Designing an antibody against a VapC family toxin

The target was a type II toxin-antitoxin system VapC family toxin from Saprospirales.

Target sequence: MLIDSNIIIIASKLTNIGVLNYLKKREKALCASIVSKIEVLGYHQLKQVEKEFLNNFFNAIPILQLDAVVAEKAIELRQRKPLSLADSILAATALVNNLPLFTDNIKDYAGIKGLKLISVDDALSSS

Starting antibody Fv, with VH and VL each numbered sequentially: VH: QVHLVQSGAEVKKPGASVKVSCKASGYTFTNDYMHWVRQAPGQRLEWMGWINLGSGETRYSQKFQDRVTITRDTSASTAYMELSSLRSEDTAVYYCALTELSPFLRSMSIWGQGTMVTVSS VL: DIVMTQSPDSLAVSLGERATINCKSSQNLLRSFPEMYFLAWYQQKPGQPPKLLFYWAILRASGVPDRFSGSGSGTDFTLTISSLQAEDVAVYYCHQSFSKNQTFGGGTKVEIK

All structures and binding effects described here were computed rather than measured.

The first mutant, VL E35K+Y55Q+I58L, was predicted to be severely impaired in binding relative to the starting design. Originally, VL Glu35 in CDR-L1 hydrogen-bonded to the backbone of target Ser12 and Leu14 and lay against Lys13. Framework Tyr55 rested on target Lys24, and CDR-L2 Ile58 on target Ile17. The mutant could not be placed reliably. A positive charge beside target Lys13 was a plausible cause, but the changes could not be separated. The starting design remained the incumbent, the best design so far.

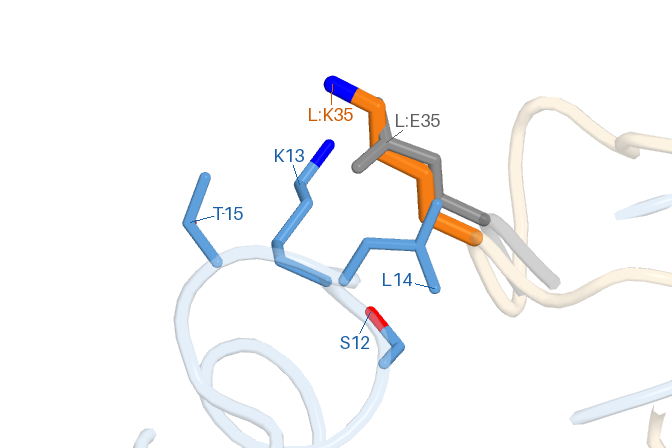
VL E35K laid onto the earlier pose near target Ser12, Lys13 and Leu14, with the old side chain gray, the new one orange and target residues blue. Throughout, dashed lines are the polar contacts of just the one model drawn; the description keeps to bonds found in a majority of the models.

Carrying VH L101W+S102N+L105F in CDR-H3, the binder was expected to bind worse than the incumbent. Leu101 had covered target Asn59 and Ala60, whereas tryptophan reached only Ala60. Asn102 kept the hydrogen bond to target Glu27 but lost the backbone bond to Asn56. Phe105 gave up leucine's packing on target Phe53 and Asn56. The larger residues apparently fitted less well as a group.

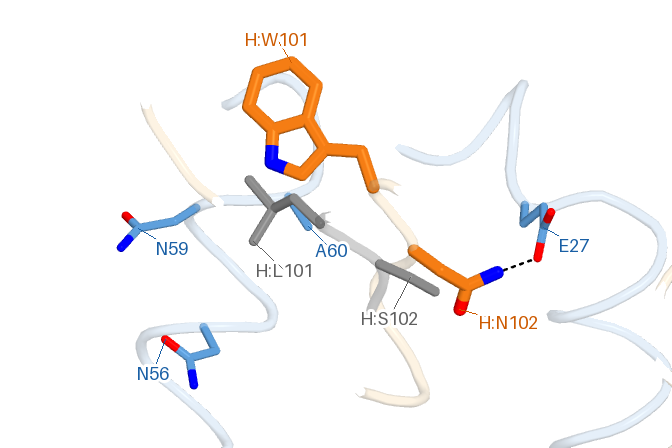
VH L101W+S102N with target Glu27, Asn56, Asn59 and Ala60.

The model estimated that VH F104W with VL Y55L+L59F diminished binding. In CDR-H3, Trp104 kept phenylalanine's contacts with target Leu20, Leu23, Lys24 and Glu27 and added Leu30 and Phe57. VL Phe59, like leucine, covered target Leu20 and Lys24, but Leu55 left Lys24. VH Ser102, Pro103 and Leu105 also lost contacts, so wider reach at one position may have cost its neighbours their fit.

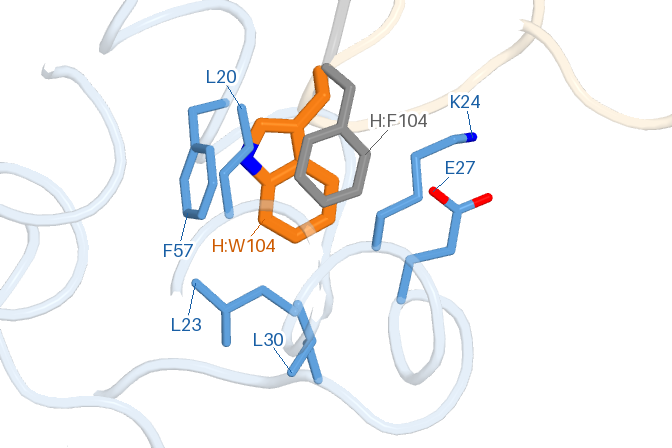
VH F104W with target Leu20, Leu23, Lys24, Glu27, Leu30 and Phe57.

Predicted binding of the VL E35P mutant was greatly impaired, and no reliable complex emerged. Proline lacks both a backbone NH and a carboxylate, and it constrains loop shape. It probably could not reproduce glutamate's hydrogen bonds to target Ser12 and Leu14.

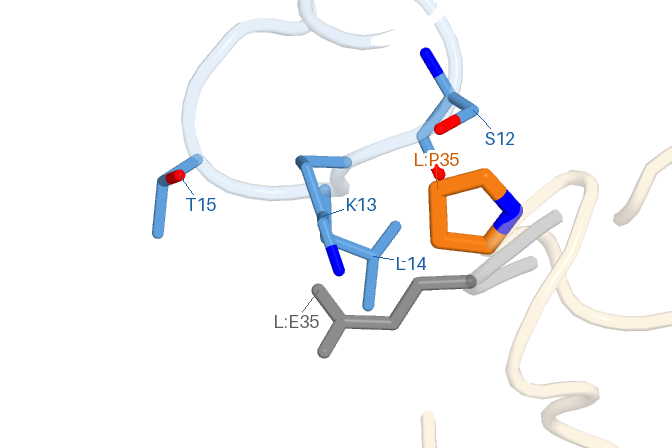
VL E35P laid onto the earlier pose near target Ser12, Lys13 and Leu14.

With VH R106Q, the binder was predicted to bind like the incumbent, and the change was not kept. This CDR-H3 arginine had formed a salt bridge with target Glu27, while glutamine lay against target Phe53 instead. Either the bridge contributed little or the new packing compensated.

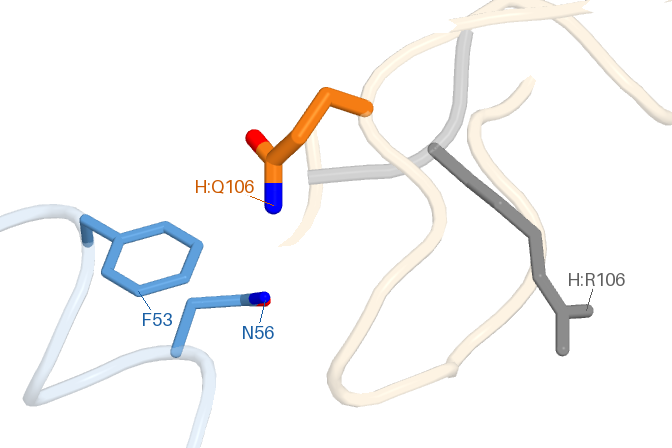
VH R106Q near target Phe53 and Asn56, with the old binder laid onto the new pose.

By the model's estimate, VH R59H left binding about the same, so arginine stayed. In CDR-H2, Arg59 had paired with target Glu52, whereas the shorter histidine made no lasting contact. Exposed salt bridges often add little, because water already solvates the separate charges well.

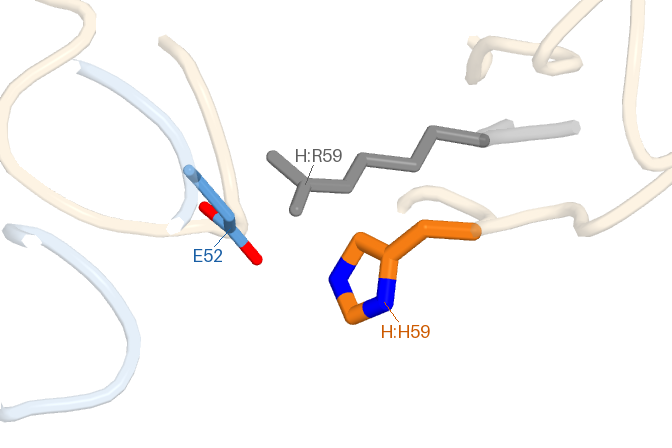
VH R59H with target Glu52.

In computed binding, the VL F33D mutant was badly impaired. The CDR-L1 phenylalanine had nestled among target Ile9, Ser12, Glu50, Phe53 and Leu54, whereas aspartate only grazed Val49, Glu50 and Phe53. VH Leu105 and Arg106 lost their contacts too. A small anion was presumably ill suited to a largely hydrophobic patch bordered by glutamate.

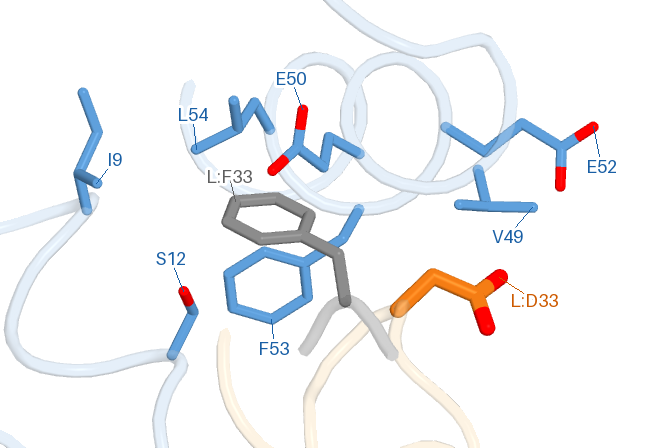
VL F33D with target Ile9, Ser12, Val49, Glu50, Phe53 and Leu54.

Bearing VH R106Y, the binder was expected to match the incumbent, which therefore stayed. Tyrosine exchanged the salt bridge with target Glu27 for packing on Phe53 and Asn56 and a hydrogen bond to Asn56. VH Leu105 lost those same partners, while VH Phe104 reached target Phe57. One residue seemed to have taken over its neighbour's role.

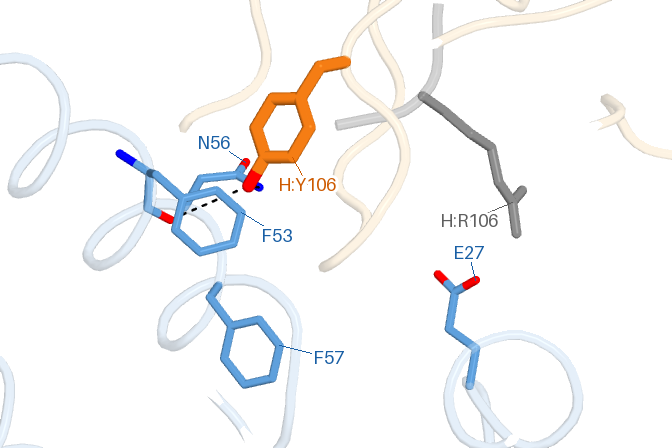
VH R106Y with target Glu27, Phe53, Asn56 and Phe57.

The model estimated that VH F104K sharply diminished binding, and it found no dependable placement. Phenylalanine had sat against target Leu20, Leu23, Lys24 and Glu27. Although Glu27 offered an opposite charge, lysine probably could not replace a broad nonpolar ring between the leucines.

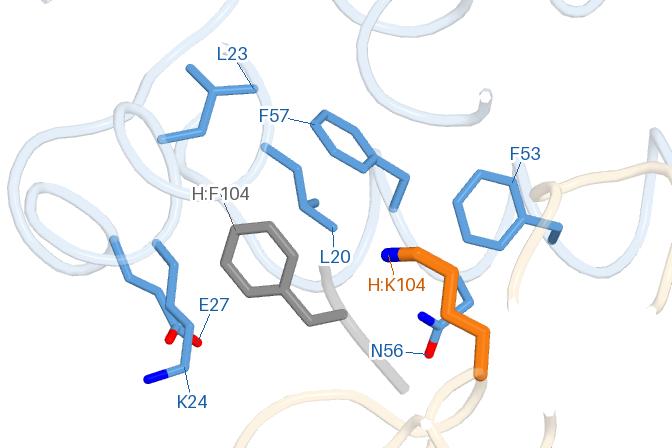
VH F104K laid onto the earlier pose near target Leu20, Leu23, Lys24 and Glu27.

For VL E35I, predicted binding was heavily impaired, again without a trustworthy complex. Isoleucine retains a backbone NH and carries no charge, so neither proline's unusual backbone nor lysine's charge could explain every result here. All three replacements lacked the carboxylate, suggesting that its hydrogen bond to the target Leu14 backbone, next to Lys13, mattered.

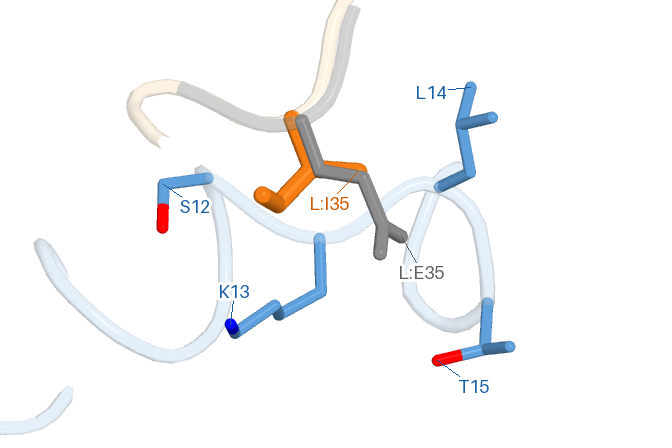
VL E35I laid onto the earlier pose near target Ser12, Lys13 and Leu14.

Carrying VH Y33K, the binder was predicted to bind better and became the incumbent. Neither residue at this CDR-H1 position touched the target steadily, and the only contact difference was that VL Glu35 stopped packing on target Lys13. The contacts did not explain the gain.

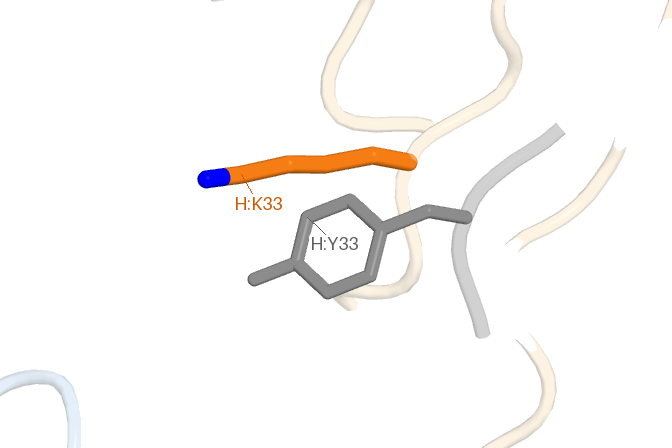
VH Y33K, with no target residue close enough to be drawn.

According to the model, VL M36L diminished binding. The CDR-L1 methionine had spanned target Leu14 and Leu20, while the shorter, branched leucine reached only Leu20. VH Phe104 gained target Leu30 and Phe57, VH Arg106 traded its salt bridge for a hydrogen bond to the target Phe53 backbone, and VH Leu105 lost its packing. In this background, the lost reach may have outweighed the gains.

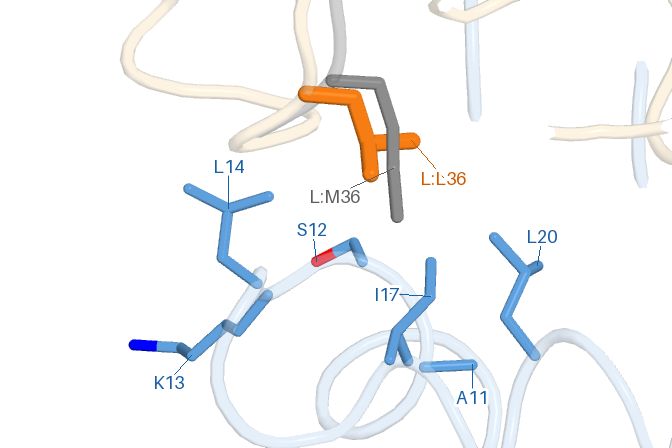
VL M36L with target Leu14, Ile17 and Leu20.

The mutant combining VH K33Y with VL Y37F+K100T was impaired in predicted binding. In CDR-L1, Phe37 packed on target Leu14 as tyrosine had, although VL Glu35 lost its packing there. VH position 33 and VL position 100, in CDR-L3, had no stable contacts before or after. Undoing Y33K was a likely contributor, though this mutant did not isolate it.

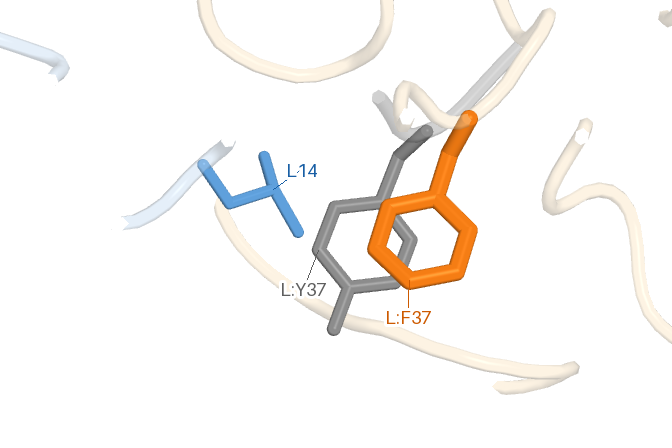
VL Y37F with target Leu14.

With VH P103Y+R106S and VL Y37F, the binder was expected to bind far worse than the incumbent. CDR-H3 Pro103 had fitted against target Glu27, Phe57, Ala60 and Ile61, but tyrosine retained only Phe57. Ser106 lost the salt bridge, and VL Phe37 stayed on target Leu14. VH Ser102 and Leu105 also lost contacts, and gains such as a bridge from VH Lys33 to target Glu52 did not compensate. Since Arg106 had been replaceable, losing the compact, rigid proline was the likeliest cause, though an unproven one.

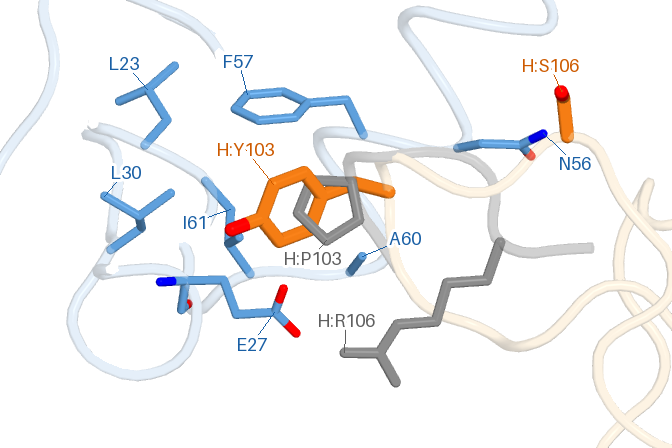
VH P103Y+R106S with target Glu27, Asn56, Phe57, Ala60 and Ile61.

The model estimated that VL F38S boosted binding, and it joined VH Y33K in the incumbent. This CDR-L1 position made no steady target contact with either residue. Elsewhere, VH Phe104 reached target Leu30 and Phe57 and VH Arg106 bonded to the target Phe53 backbone, while VH Ser102 and Leu105 lost contacts. Removing the ring may have let the loops resettle, but similar shifts had accompanied M36L, so they alone did not explain the outcome.

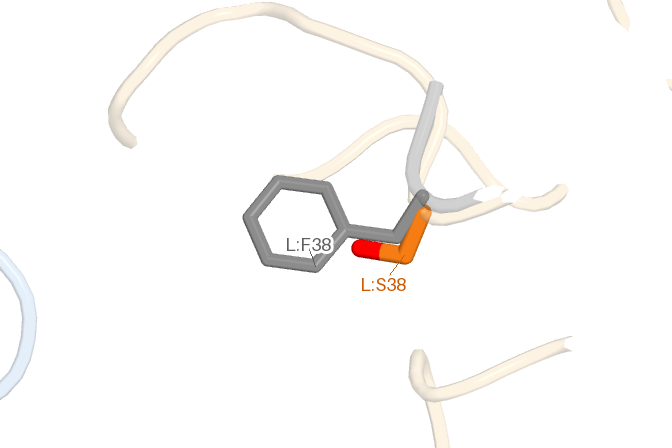
VL F38S, with no target residue close enough to be drawn.

Predicted binding was improved for VH S102T with VL M36L+Y37F, and all three changes were carried forward. Thr102 lost serine's hydrogen bond and only brushed target Glu27 and Ala60. Leu36 kept target Leu20 but not Ile17, which methionine had by then reached, and Phe37, like tyrosine, skimmed target Leu14. VH Phe104 exchanged target Leu30 for Ile8, and VL Leu59 gained packing on target Lys24. No single change could be credited. M36L had scored as a loss on an earlier incumbent, so its effect either depended on context or was outweighed here.

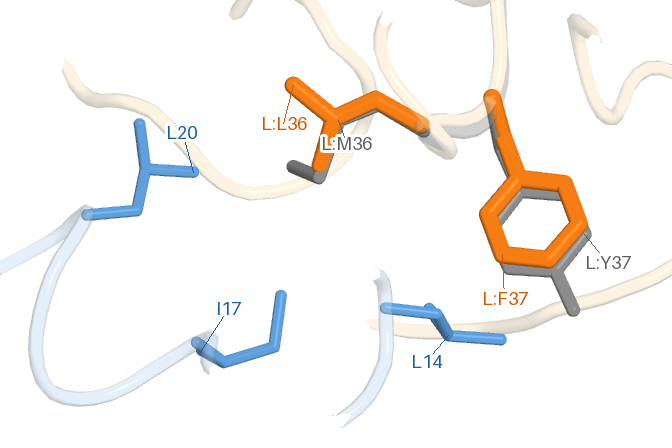
VL M36L+Y37F with target Leu14, Ile17 and Leu20.

Carrying VL F37L+I58W+R60Q, the binder was predicted to bind much worse than the incumbent. Leu37 lost the light touch on target Leu14, and Trp58 stayed on target Ile17. In CDR-L2, Gln60 merely grazed target Lys24, where Arg60 had made a backbone hydrogen bond. VH Phe104 slipped from target Ile8 back to Leu30, and VL Leu30 picked up target Leu14. The bulky tryptophan or the lost bond may have unsettled the fit.

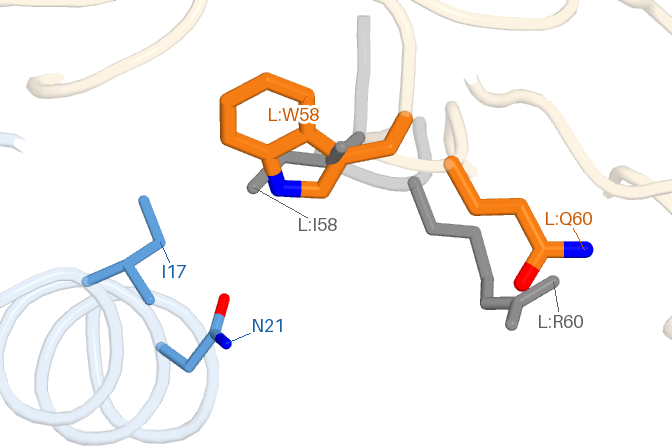
VL I58W+R60Q with target Ile17 and Asn21.

The best design overall carried VH Y33K+S102T and VL M36L+Y37F+F38S. It had a confidently modelled interface and was predicted to bind far better than the start.

Final sequence: VH: QVHLVQSGAEVKKPGASVKVSCKASGYTFTNDKMHWVRQAPGQRLEWMGWINLGSGETRYSQKFQDRVTITRDTSASTAYMELSSLRSEDTAVYYCALTELTPFLRSMSIWGQGTMVTVSS VL: DIVMTQSPDSLAVSLGERATINCKSSQNLLRSFPELFSLAWYQQKPGQPPKLLFYWAILRASGVPDRFSGSGSGTDFTLTISSLQAEDVAVYYCHQSFSKNQTFGGGTKVEIK

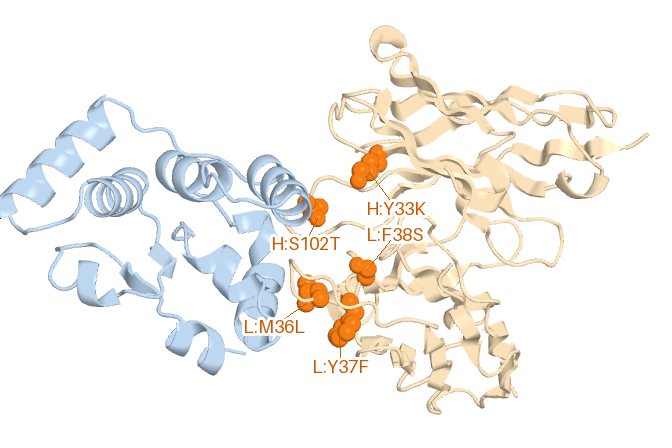
The final complex, with the target pale blue, the binder pale orange and side chains that differ from the start as orange spheres.

Against this target, the predictions favored aromatic anchors on the hydrophobic faces of the helices: VL Phe33 against target Ile9, Phe53 and Leu54, and VH Phe104 against target Ile8, Leu20, Leu23 and Phe57. They also favored glutamate at VL position 35, which in the final model bonded to the backbone of target Ser12 and Leu14 and formed a salt bridge with Lys13. With less direct evidence, they supported a compact proline at VH position 103, nonpolar residues at VH position 101 and VL positions 36, 58 and 59, and keeping VL Tyr55 and Arg60 beside target Lys24.

The salt bridges from VH Arg59 and Arg106 appeared dispensable, whereas lysine at VH position 33 and serine at VL position 38 helped predicted binding without steady target contact. The predictions argued against charging either aromatic anchor, replacing VL Glu35, or using combinations that add bulk to CDR-H3 or CDR-L2.